The target is a RanBP2-type domain-containing protein from Fusarium, possibly a single domain of it.

Target sequence: MSENVQKTTTQVRGDHTKWQCHKMVNEPGHARCVATMSMNVDTCTHCGQRRGKNAVALAQNDDVLGSLVDFEADGTEKWHYNLKVNGALKILSSSPVLHVA

Starting binder, a helical minibinder of 90 residues: SNLLPEDEQIKVLAKFSEEIEPIIDKYLLSKDDKIFEKGIDLIIDTIDKYKNKVSIDELIAVVIINTISKLSVKRYDRLMDRIDKFEANS

The predicted pose of the binder on its target:
Amino acid sequence: MSENVQKTTTQVRGDHTKWQCHKMVNEPGHARCVATMSMNVDTCTHCGQRRGKNAVALAQNDDVLGSLVDFEADGTEKWHYNLKVNGALKILSSSPVLHVA
Amino acid sequence: SNLLPEDEQIKVLAKFSEEIEPIIDKYLLSKDDKIFEKGIDLIIDTIDKYKNKVSIDELIAVVIINTISKLSVKRYDRLMDRIDKFEANS
């Protein structure tokens, strides 16, 4: 059953334990940062930038849960979490977003 | 108001996801860069089709969720660069 998915919320899901940075790195036109971190920190440990729009929400097993879409005026993050419906949206669990060994 | 009620937006997001799935599979995953670029055109056309019914940020989130684990970093960066430019012009 996949109908219980909020479209956008300021309430962080309990299974949302990690995130992937999508900030542009210092060199224009090169690469987005793809470092993965615990939700216990809000600043990327690789590129040094504060978590921003399009950051990817991850479960502990690297299931992609959603992405950061906006901020409230007070800086509270708004997250879009995956809509689970048959054949429409699927949780992608087969590839780590990025694991640096 | 321009956007649909929330429960209707959920249905549109499901339809959007269904429409982009074959574009991802047939174009974005192709080894041919010209076909990949055409795939980006088609994704952007599909976002444009729904942007007045559902928030563009939600449409982009669905694209991110469905592409990030399937594309190389270079191709994902290219796709997102094109989407960012489209959003800036909307």
């Amino acid at each position: 059953m996949s109908e219980n998915v909020q479209k956008t919320t300021t309430q962080v899901r309990g299974d949302h334990t990690k995130w992937q940075c999508h900030k542009m790195v210092n060199e224009p036109g090169h690469a987005r940062c793809v470092a993965t971190m615990s939700m216990n920190v809000d600043t990327c440990t690789h590129c040094g930038q504060r978590r921003g729009k399009n950051a990817v929400a991850l479960a502990q097993n690297d299931d992609v849960l959603g992405s950061l879409v906006d901020f409230e005026a007070d800086g509270t993050e708004k997250w879009h979490y995956n809509l689970k419906v048959n054949g429409a949206l699927k949780i992608l669990s087969s590839s780590p977003v990025l694991h640096v060994a | 108001s321009n956007l649909l009620p929330e429960d209707e937006q959920i249905k549109v997001l499901a339809k959007f996801s269904e429409e982009i799935e074959p574009i991802i599979d047939k174009y974005l995953l192709s080894k041919d860069d010209k076909i990949f670029e055409k795939g980006i055109d088609l994704i952007i056309d599909t976002i444009d089709k729904y942007k007045n019914k559902v928030s563009i940020d939600e449409l982009i989130a669905v694209v991110i969720i469905n592409t990030i684990s399937k594309l190389s970093v270079k191709r994902y960066d290219r796709l997102m660069d094109r989407i960012d430019k489209f959003e800036a012009n909307s």

The site spans several strands and neighbouring loops. It offers a nonpolar patch around target V56, V64 and G66, the rings of target H22 and H80, and the positive charges of target R32 and K53. The starting binder meets it mainly through helices 3 and 4 and the loop between them.

All structures are computed, and every effect comes from comparing predicted interfaces, not from measurement. Each mutant is built on and compared with the reference, the best design so far, which is initially the starting binder. Residues belong to the binder unless labelled as the target's.

## Mutant 1

E6W, S17T and E18H alter helix 1, where only E6 grazes target K7, while A61L enlarges a helix 3 alanine resting on target H80. The mutant ranks far lower and has no reliable docked pose. Crowding by leucine is plausible, though the four edits cannot be separated here.

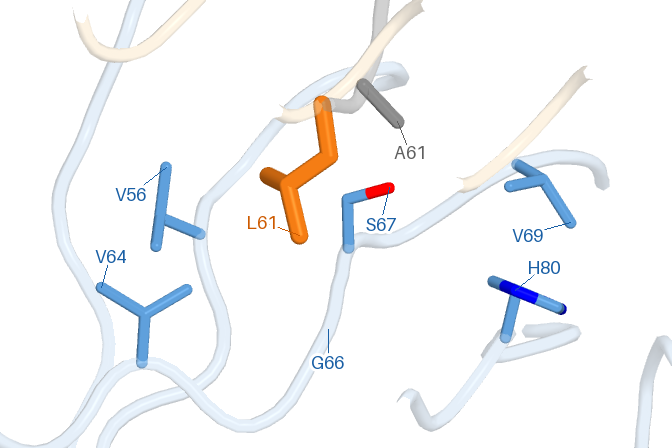
A61L near target G66, S67 and H80, with the old side chain gray, the new one orange and target residues blue. Dashes in these pictures mark polar contacts in a single prediction; the text follows the consensus of the predictions, so the two can differ.

## Mutant 2

The edits are L13K, I68V, K70N and Y76W. L13 brushes target H80, I68 lies against target H22 and V97, K70 has no stable contact, and Y76 hydrogen-bonds to target H22. The set is predicted to be neutral. K13 meets target Q6, V68 meets target V56 and V64, and W76 lies against target H22 and R32. These contacts may offset the loss of hydrogen bonds from Y76 to target H22 and from E58 to target H80.

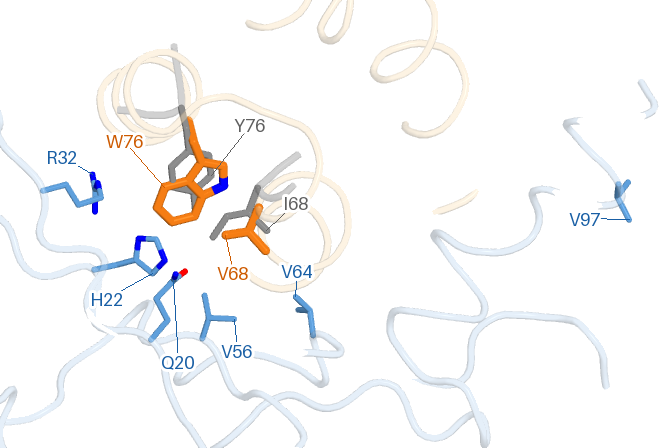
I68V and Y76W with target H22, R32, V56 and V64.

## Mutant 3

E6L and E21Q change helix 1 residues with little or no contact. Y76F removes the hydroxyl bonded to target H22, and M80I replaces a methionine skimming target R32 and N54. This is a far poorer predicted binder, and without a dependable pose the contacts cannot say why.

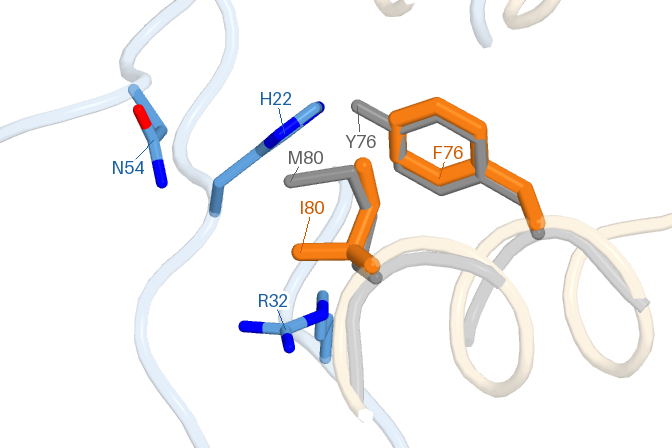
Y76F and M80I overlaid on the reference pose, with target H22, R32 and N54.

## Mutant 4

M80I comes alone, at the helix 4 position that lightly touches target R32 and N54. It ranks lower. The isoleucine presses against target H22 and R32, and the pose shifts. A stiff, β-branched side chain may fit here less easily than flexible methionine.

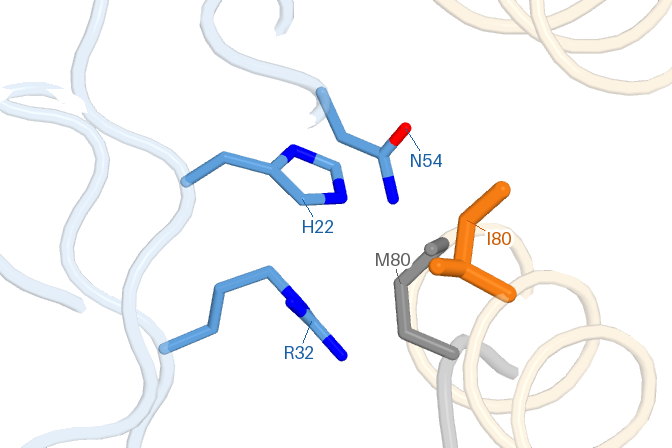
M80I beside target H22, R32 and N54.

## Mutant 5

D57M, I68L, D77E and D81E come together. D57 forms a salt bridge with target K53, I68 contacts target H22 and V97, and D77 pairs with target R32, which D81 only grazes. The combination is predicted to be strongly deleterious. No convincing complex emerges, leaving lost charge and altered shape as unseparated explanations.

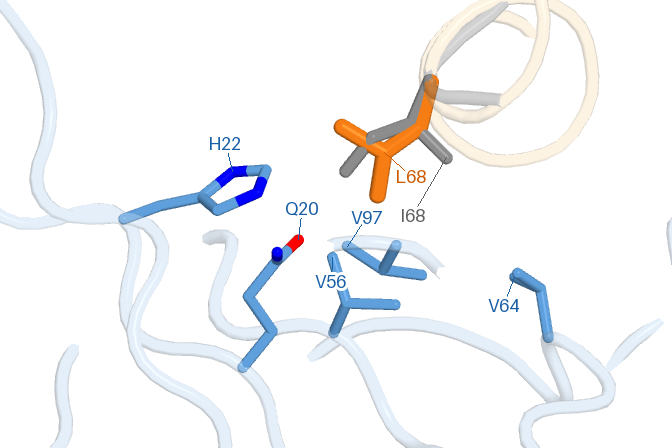
I68L overlaid on the reference pose, with target H22, V56, V64 and V97.

## Mutant 6

F16M and E18K affect residues with no lasting contact, D57N neutralizes a partner of target K53, and I68V shortens the side chain against target H22 and V97. The mutant ranks far worse. Its placement is uncertain, so no single edit can be blamed.

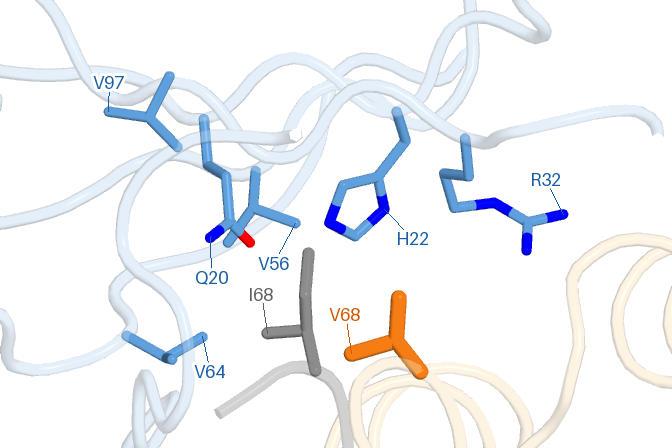
I68V among target H22, V56, V64 and V97.

## Mutant 7

E87P replaces a glutamate near the end of helix 4 that pairs with target K53. It is expected to be a much weaker binder, and it lacks a reliable pose. Proline removes both the charge and a backbone hydrogen-bond donor, so a disturbed helix may matter more than the salt bridge itself.

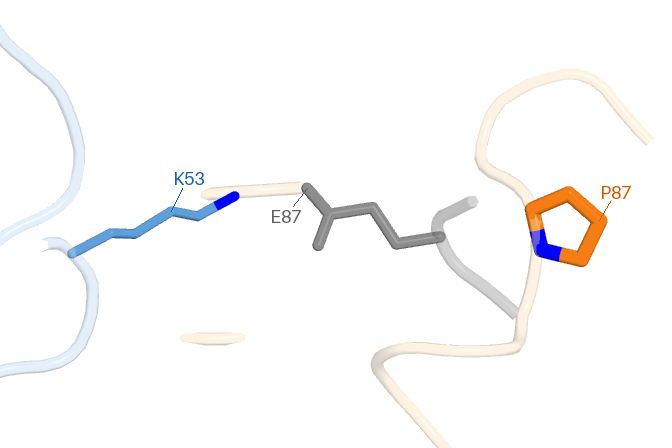
E87P overlaid on the reference pose, with target K53.

## Mutant 8

This mutant combines E21D, E58R, S69F and Y76A. E21 has no steady partner, E58 hydrogen-bonds to target T8 and H80, S69 grazes target L92 and S95, and Y76 engages target H22. It ranks far lower, with no settled pose. Charge reversal, added loop bulk and loss of a ring could each contribute.

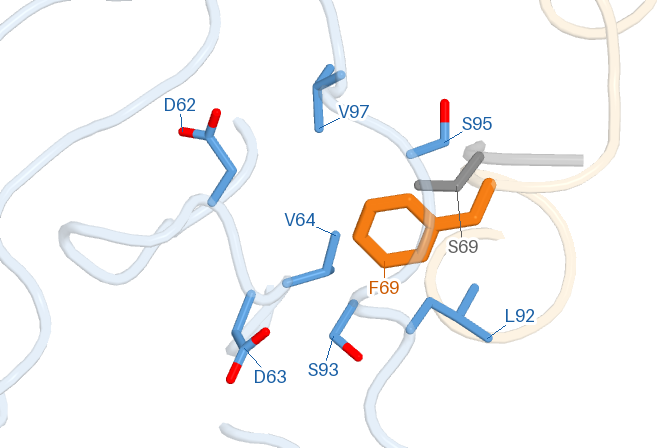
S69F overlaid on the reference pose, with target V64, L92 and S95.

## Mutant 9

I68V alone trims one carbon from the loop residue against target H22 and V97. The edit is predicted to be strongly beneficial, and this mutant becomes the reference. The pose shifts, V68 settles on target V56 and V64, and V73 gains contact with target V34. The shorter side chain probably seats the loop better on the nonpolar patch. Other edits apparently mask this benefit in mutants 2 and 6.

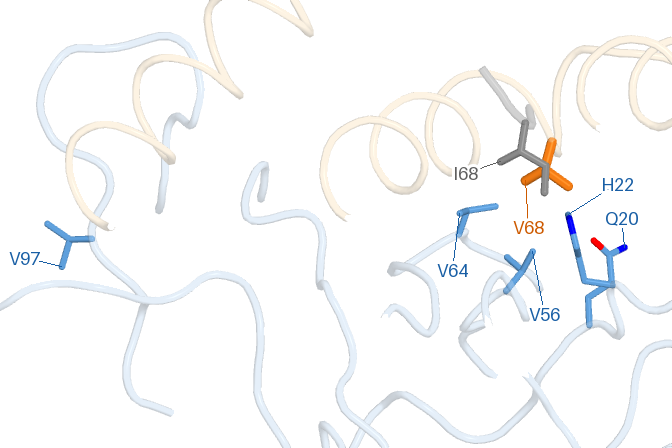
I68V with target Q20, H22, V56, V64 and V97.

## Mutant 10

D57N and E87A remove both salt bridges to target K53, V73P changes the contact with target V34, and D81T replaces a residue brushing target R32. The result is a far poorer predicted binder that cannot be placed reliably. Losing both acidic partners of target K53 at once is one possible cause.

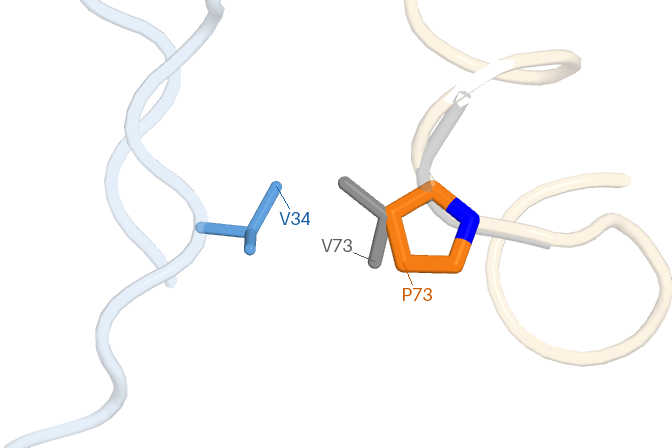
V73P overlaid on the reference pose, with target V34.

## Mutant 11

A61L, now on its own, enlarges the alanine facing target H80. The mutant ranks far worse and yields no trustworthy pose. Helix 3 likely lies too close to the target strands to admit leucine, which could also explain mutant 1.

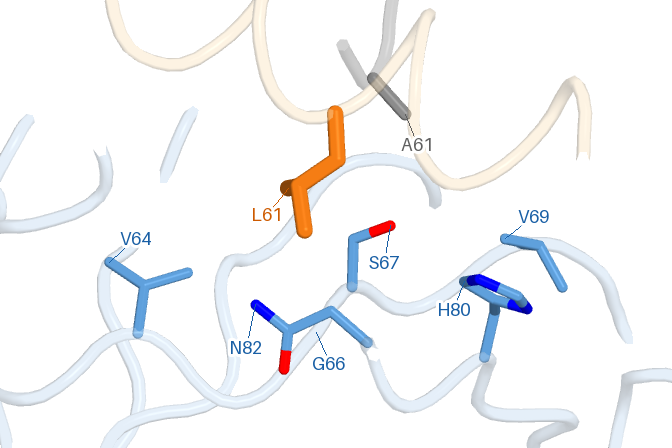
A61L among target G66, S67, V69 and H80.

## Mutant 12

The edits are L13Y, F16M, V73L and S90N. In the reference, L13 rests on target K7 and V73 on target V34, while F16 and S90 have no stable contact. The mutant ranks higher, and all four edits carry forward into the new reference.

In a shifted pose, Y13 lies against target Q6 and H80, S17 hydrogen-bonds to target Q6, and L73 stays on target V34. E58 leaves target H80, I65 leaves target N82, and D57 nears the like charge of target D70. Better engagement of helix 1 through the broad tyrosine ring may outweigh those costs, although no edit is isolated.

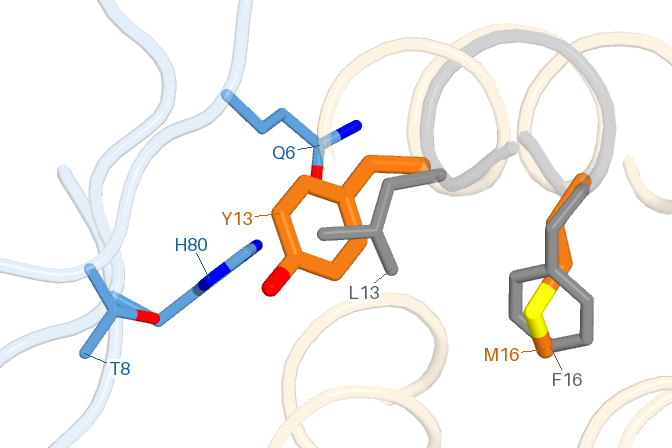
L13Y and F16M with target Q6, T8 and H80, the previous binder overlaid on the new pose.

## Mutant 13

I64Y puts an aromatic ring where a helix 3 isoleucine sits against target N54 and S67. It is predicted to be strongly deleterious. No reliable pose remains, suggesting that tyrosine is too large for this closely fitted face.

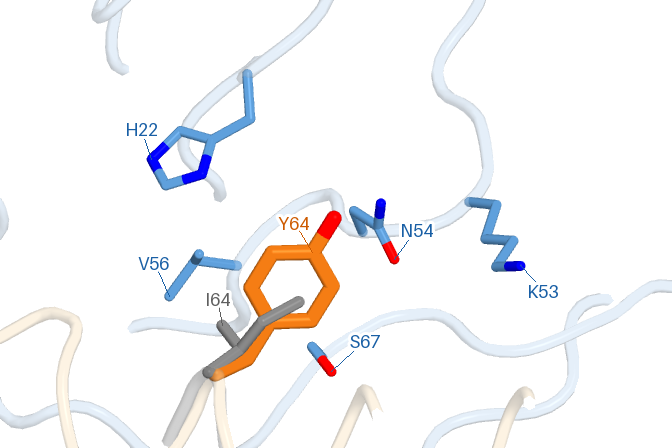
I64Y overlaid on the reference pose, with target N54, V56 and S67.

## Mutant 14

E18L, at a noncontacting position, accompanies D77F, D81W and E87Y. D77 and D81 form salt bridges with target R32, and E87 with target K53. The ranking is essentially unchanged. The pose shifts and F77 spreads across target H22, R32, V34, L98 and V100, while W81 and Y87 find no steady partner. D84 also loses its salt bridge to target R32. New nonpolar packing may compensate for the lost charge pairs.

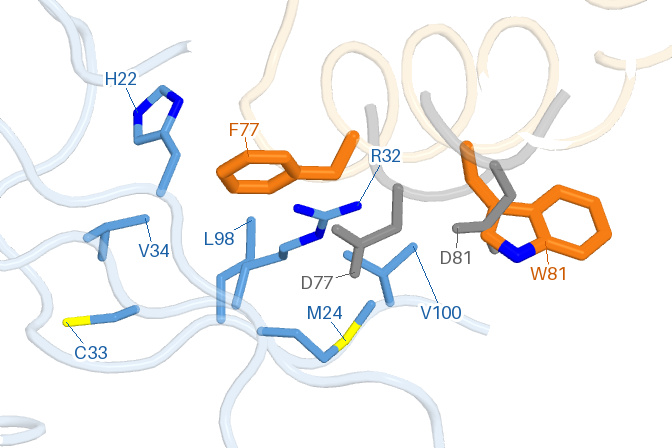
D77F and D81W with target H22, R32, V34, L98 and V100.

## Mutant 15

E18Y, V68L, S69K and Y76F are combined. E18 has no lasting contact, V68 sits on target V56, V64 and L98, S69 skims target V64, S95 and P96, and Y76 hydrogen-bonds to target H22. Together they are predicted to be neutral. L68 keeps both target valines, F76 keeps ring contact with target H22, and K69 bonds to the backbone of target D62. The tyrosine hydroxyl seems dispensable in this setting.

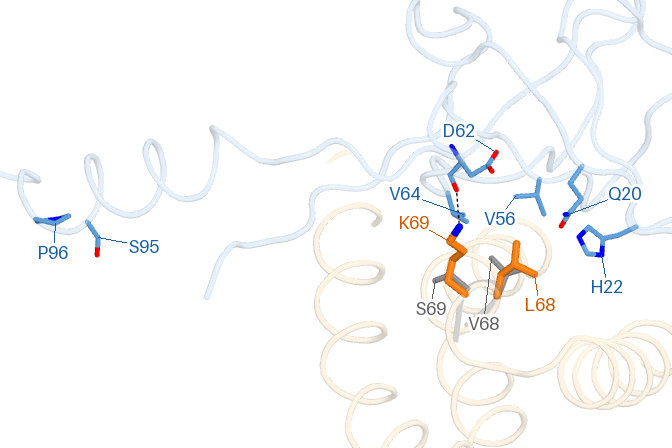
V68L and S69K with target V56, D62 and V64.

## Mutant 16

This mutant carries E18D, D57N, S69K and L73P. E18 lacks a partner, D57 pairs with target K53, S69 grazes target V64, and L73 touches target V34. It ranks level with the reference. N57 hydrogen-bonds to target K53 and the backbone of target V69, K69 rests on target V64, and P73 has no steady contact. Hydrogen bonds may substitute for the salt bridge and, unlike in mutant 10, E87 is still present.

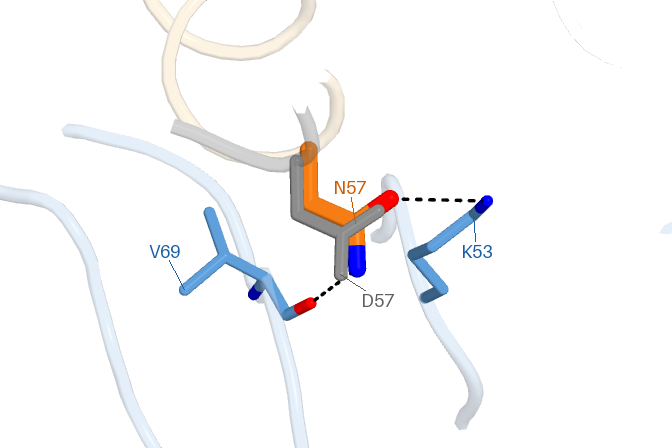
D57N beside target K53 and V69.

## Mutant 17

I10T, A14S and E18H alter helix 1 positions with little or no contact, while I65Q replaces an isoleucine lying on target Q6, V64 and G66. A much weaker binder is expected. Q65 hydrogen-bonds to target S67 and the backbone of target H80, but D77 loses its packing and backbone hydrogen bond with target R32. Burying a polar amide on the nonpolar patch may cost more than the new bonds return, though the other edits could contribute.

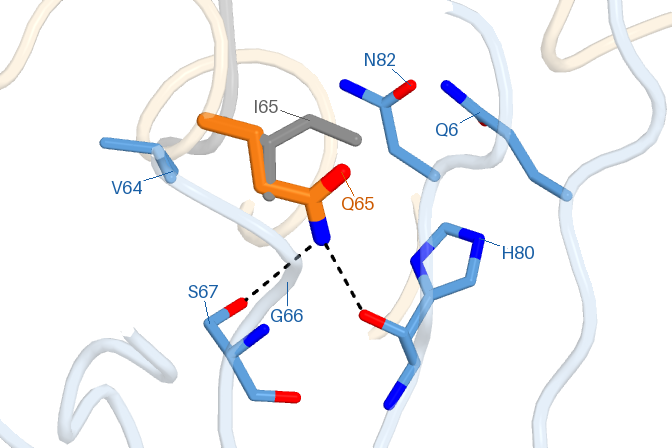
I65Q with target V64, G66, S67 and H80.

## Mutant 18

N2K and T67A change residues without stable contacts. Y13L and V68I restore the starting residues where Y13 meets target Q6 and H80 and V68 meets target V56, V64 and L98. The mutant ranks far lower. L13 does not reach target H80, S17 loses its bond to target Q6, and I68 touches target H22 in place of target L98. Mutant 9 suggests that isoleucine explains at least part of the drop.

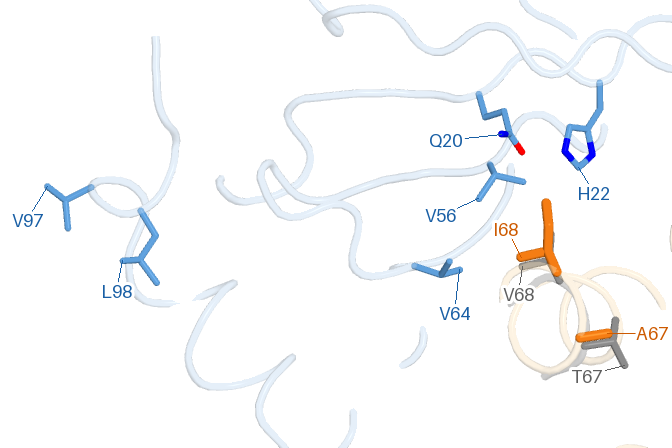
V68I and T67A with target H22, V56, V64 and L98.

## Mutant 19

Y13H, I65L, V68F and M80N all alter packing residues: Y13 on target Q6 and H80, I65 and V68 around target V64, and M80 on target R32. The set is predicted to be strongly deleterious. Phenylalanine may overfill the space at position 68, but no dependable pose is available to check this.

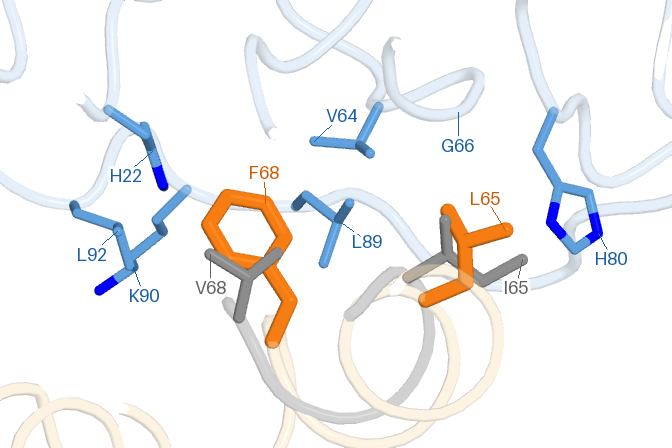
V68F and I65L with target H22, V64, G66 and H80.

## Final design

Mutant 12 is the best overall and ranks far higher than the start. It carries L13Y, F16M, I68V, V73L and S90N.

Final sequence: SNLLPEDEQIKVYAKMSEEIEPIIDKYLLSKDDKIFEKGIDLIIDTIDKYKNKVSIDELIAVVIINTVSKLSLKRYDRLMDRIDKFEANN

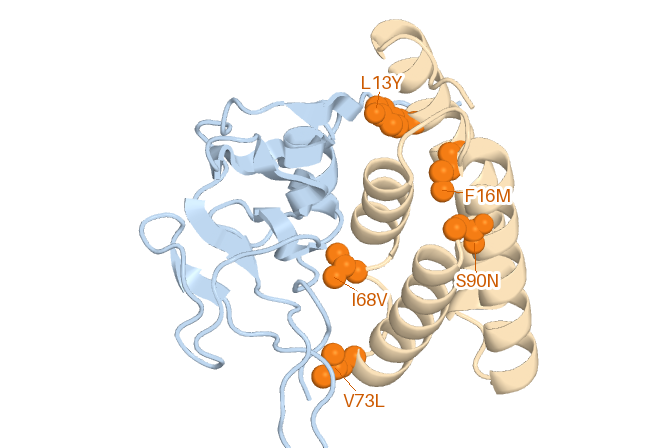
The whole final complex, with the target pale blue, the binder pale orange and side chains that differ from the start as orange spheres.

## What the target wants

The predictions favor a compact, nonpolar centre: small A61 against target H80, aliphatic I64 and I65 on the strands, and V68 on target V56 and V64. Valine over isoleucine at 68 is the only gain traced to a single edit, while leucine there is tolerated in one combination.

Around that centre, they favor a ring at 76 against target H22 and flexible methionine at 80. Tyrosine at 13 beside target Q6 and H80, and leucine at 73 on target V34, are supported only as part of a group. E58 supplies a hydrogen bond to target T8. Acids at 77, 81 and 84 complement target R32, and those at 57 and 87 complement target K53, although some appear replaceable when packing or hydrogen bonds compensate.

The predictions argue against bulk at 61 or 64, isoleucine at 68 or 80, and proline at 87. Less directly, they also disfavor a polar residue at 65 and removing both acidic partners of target K53 together.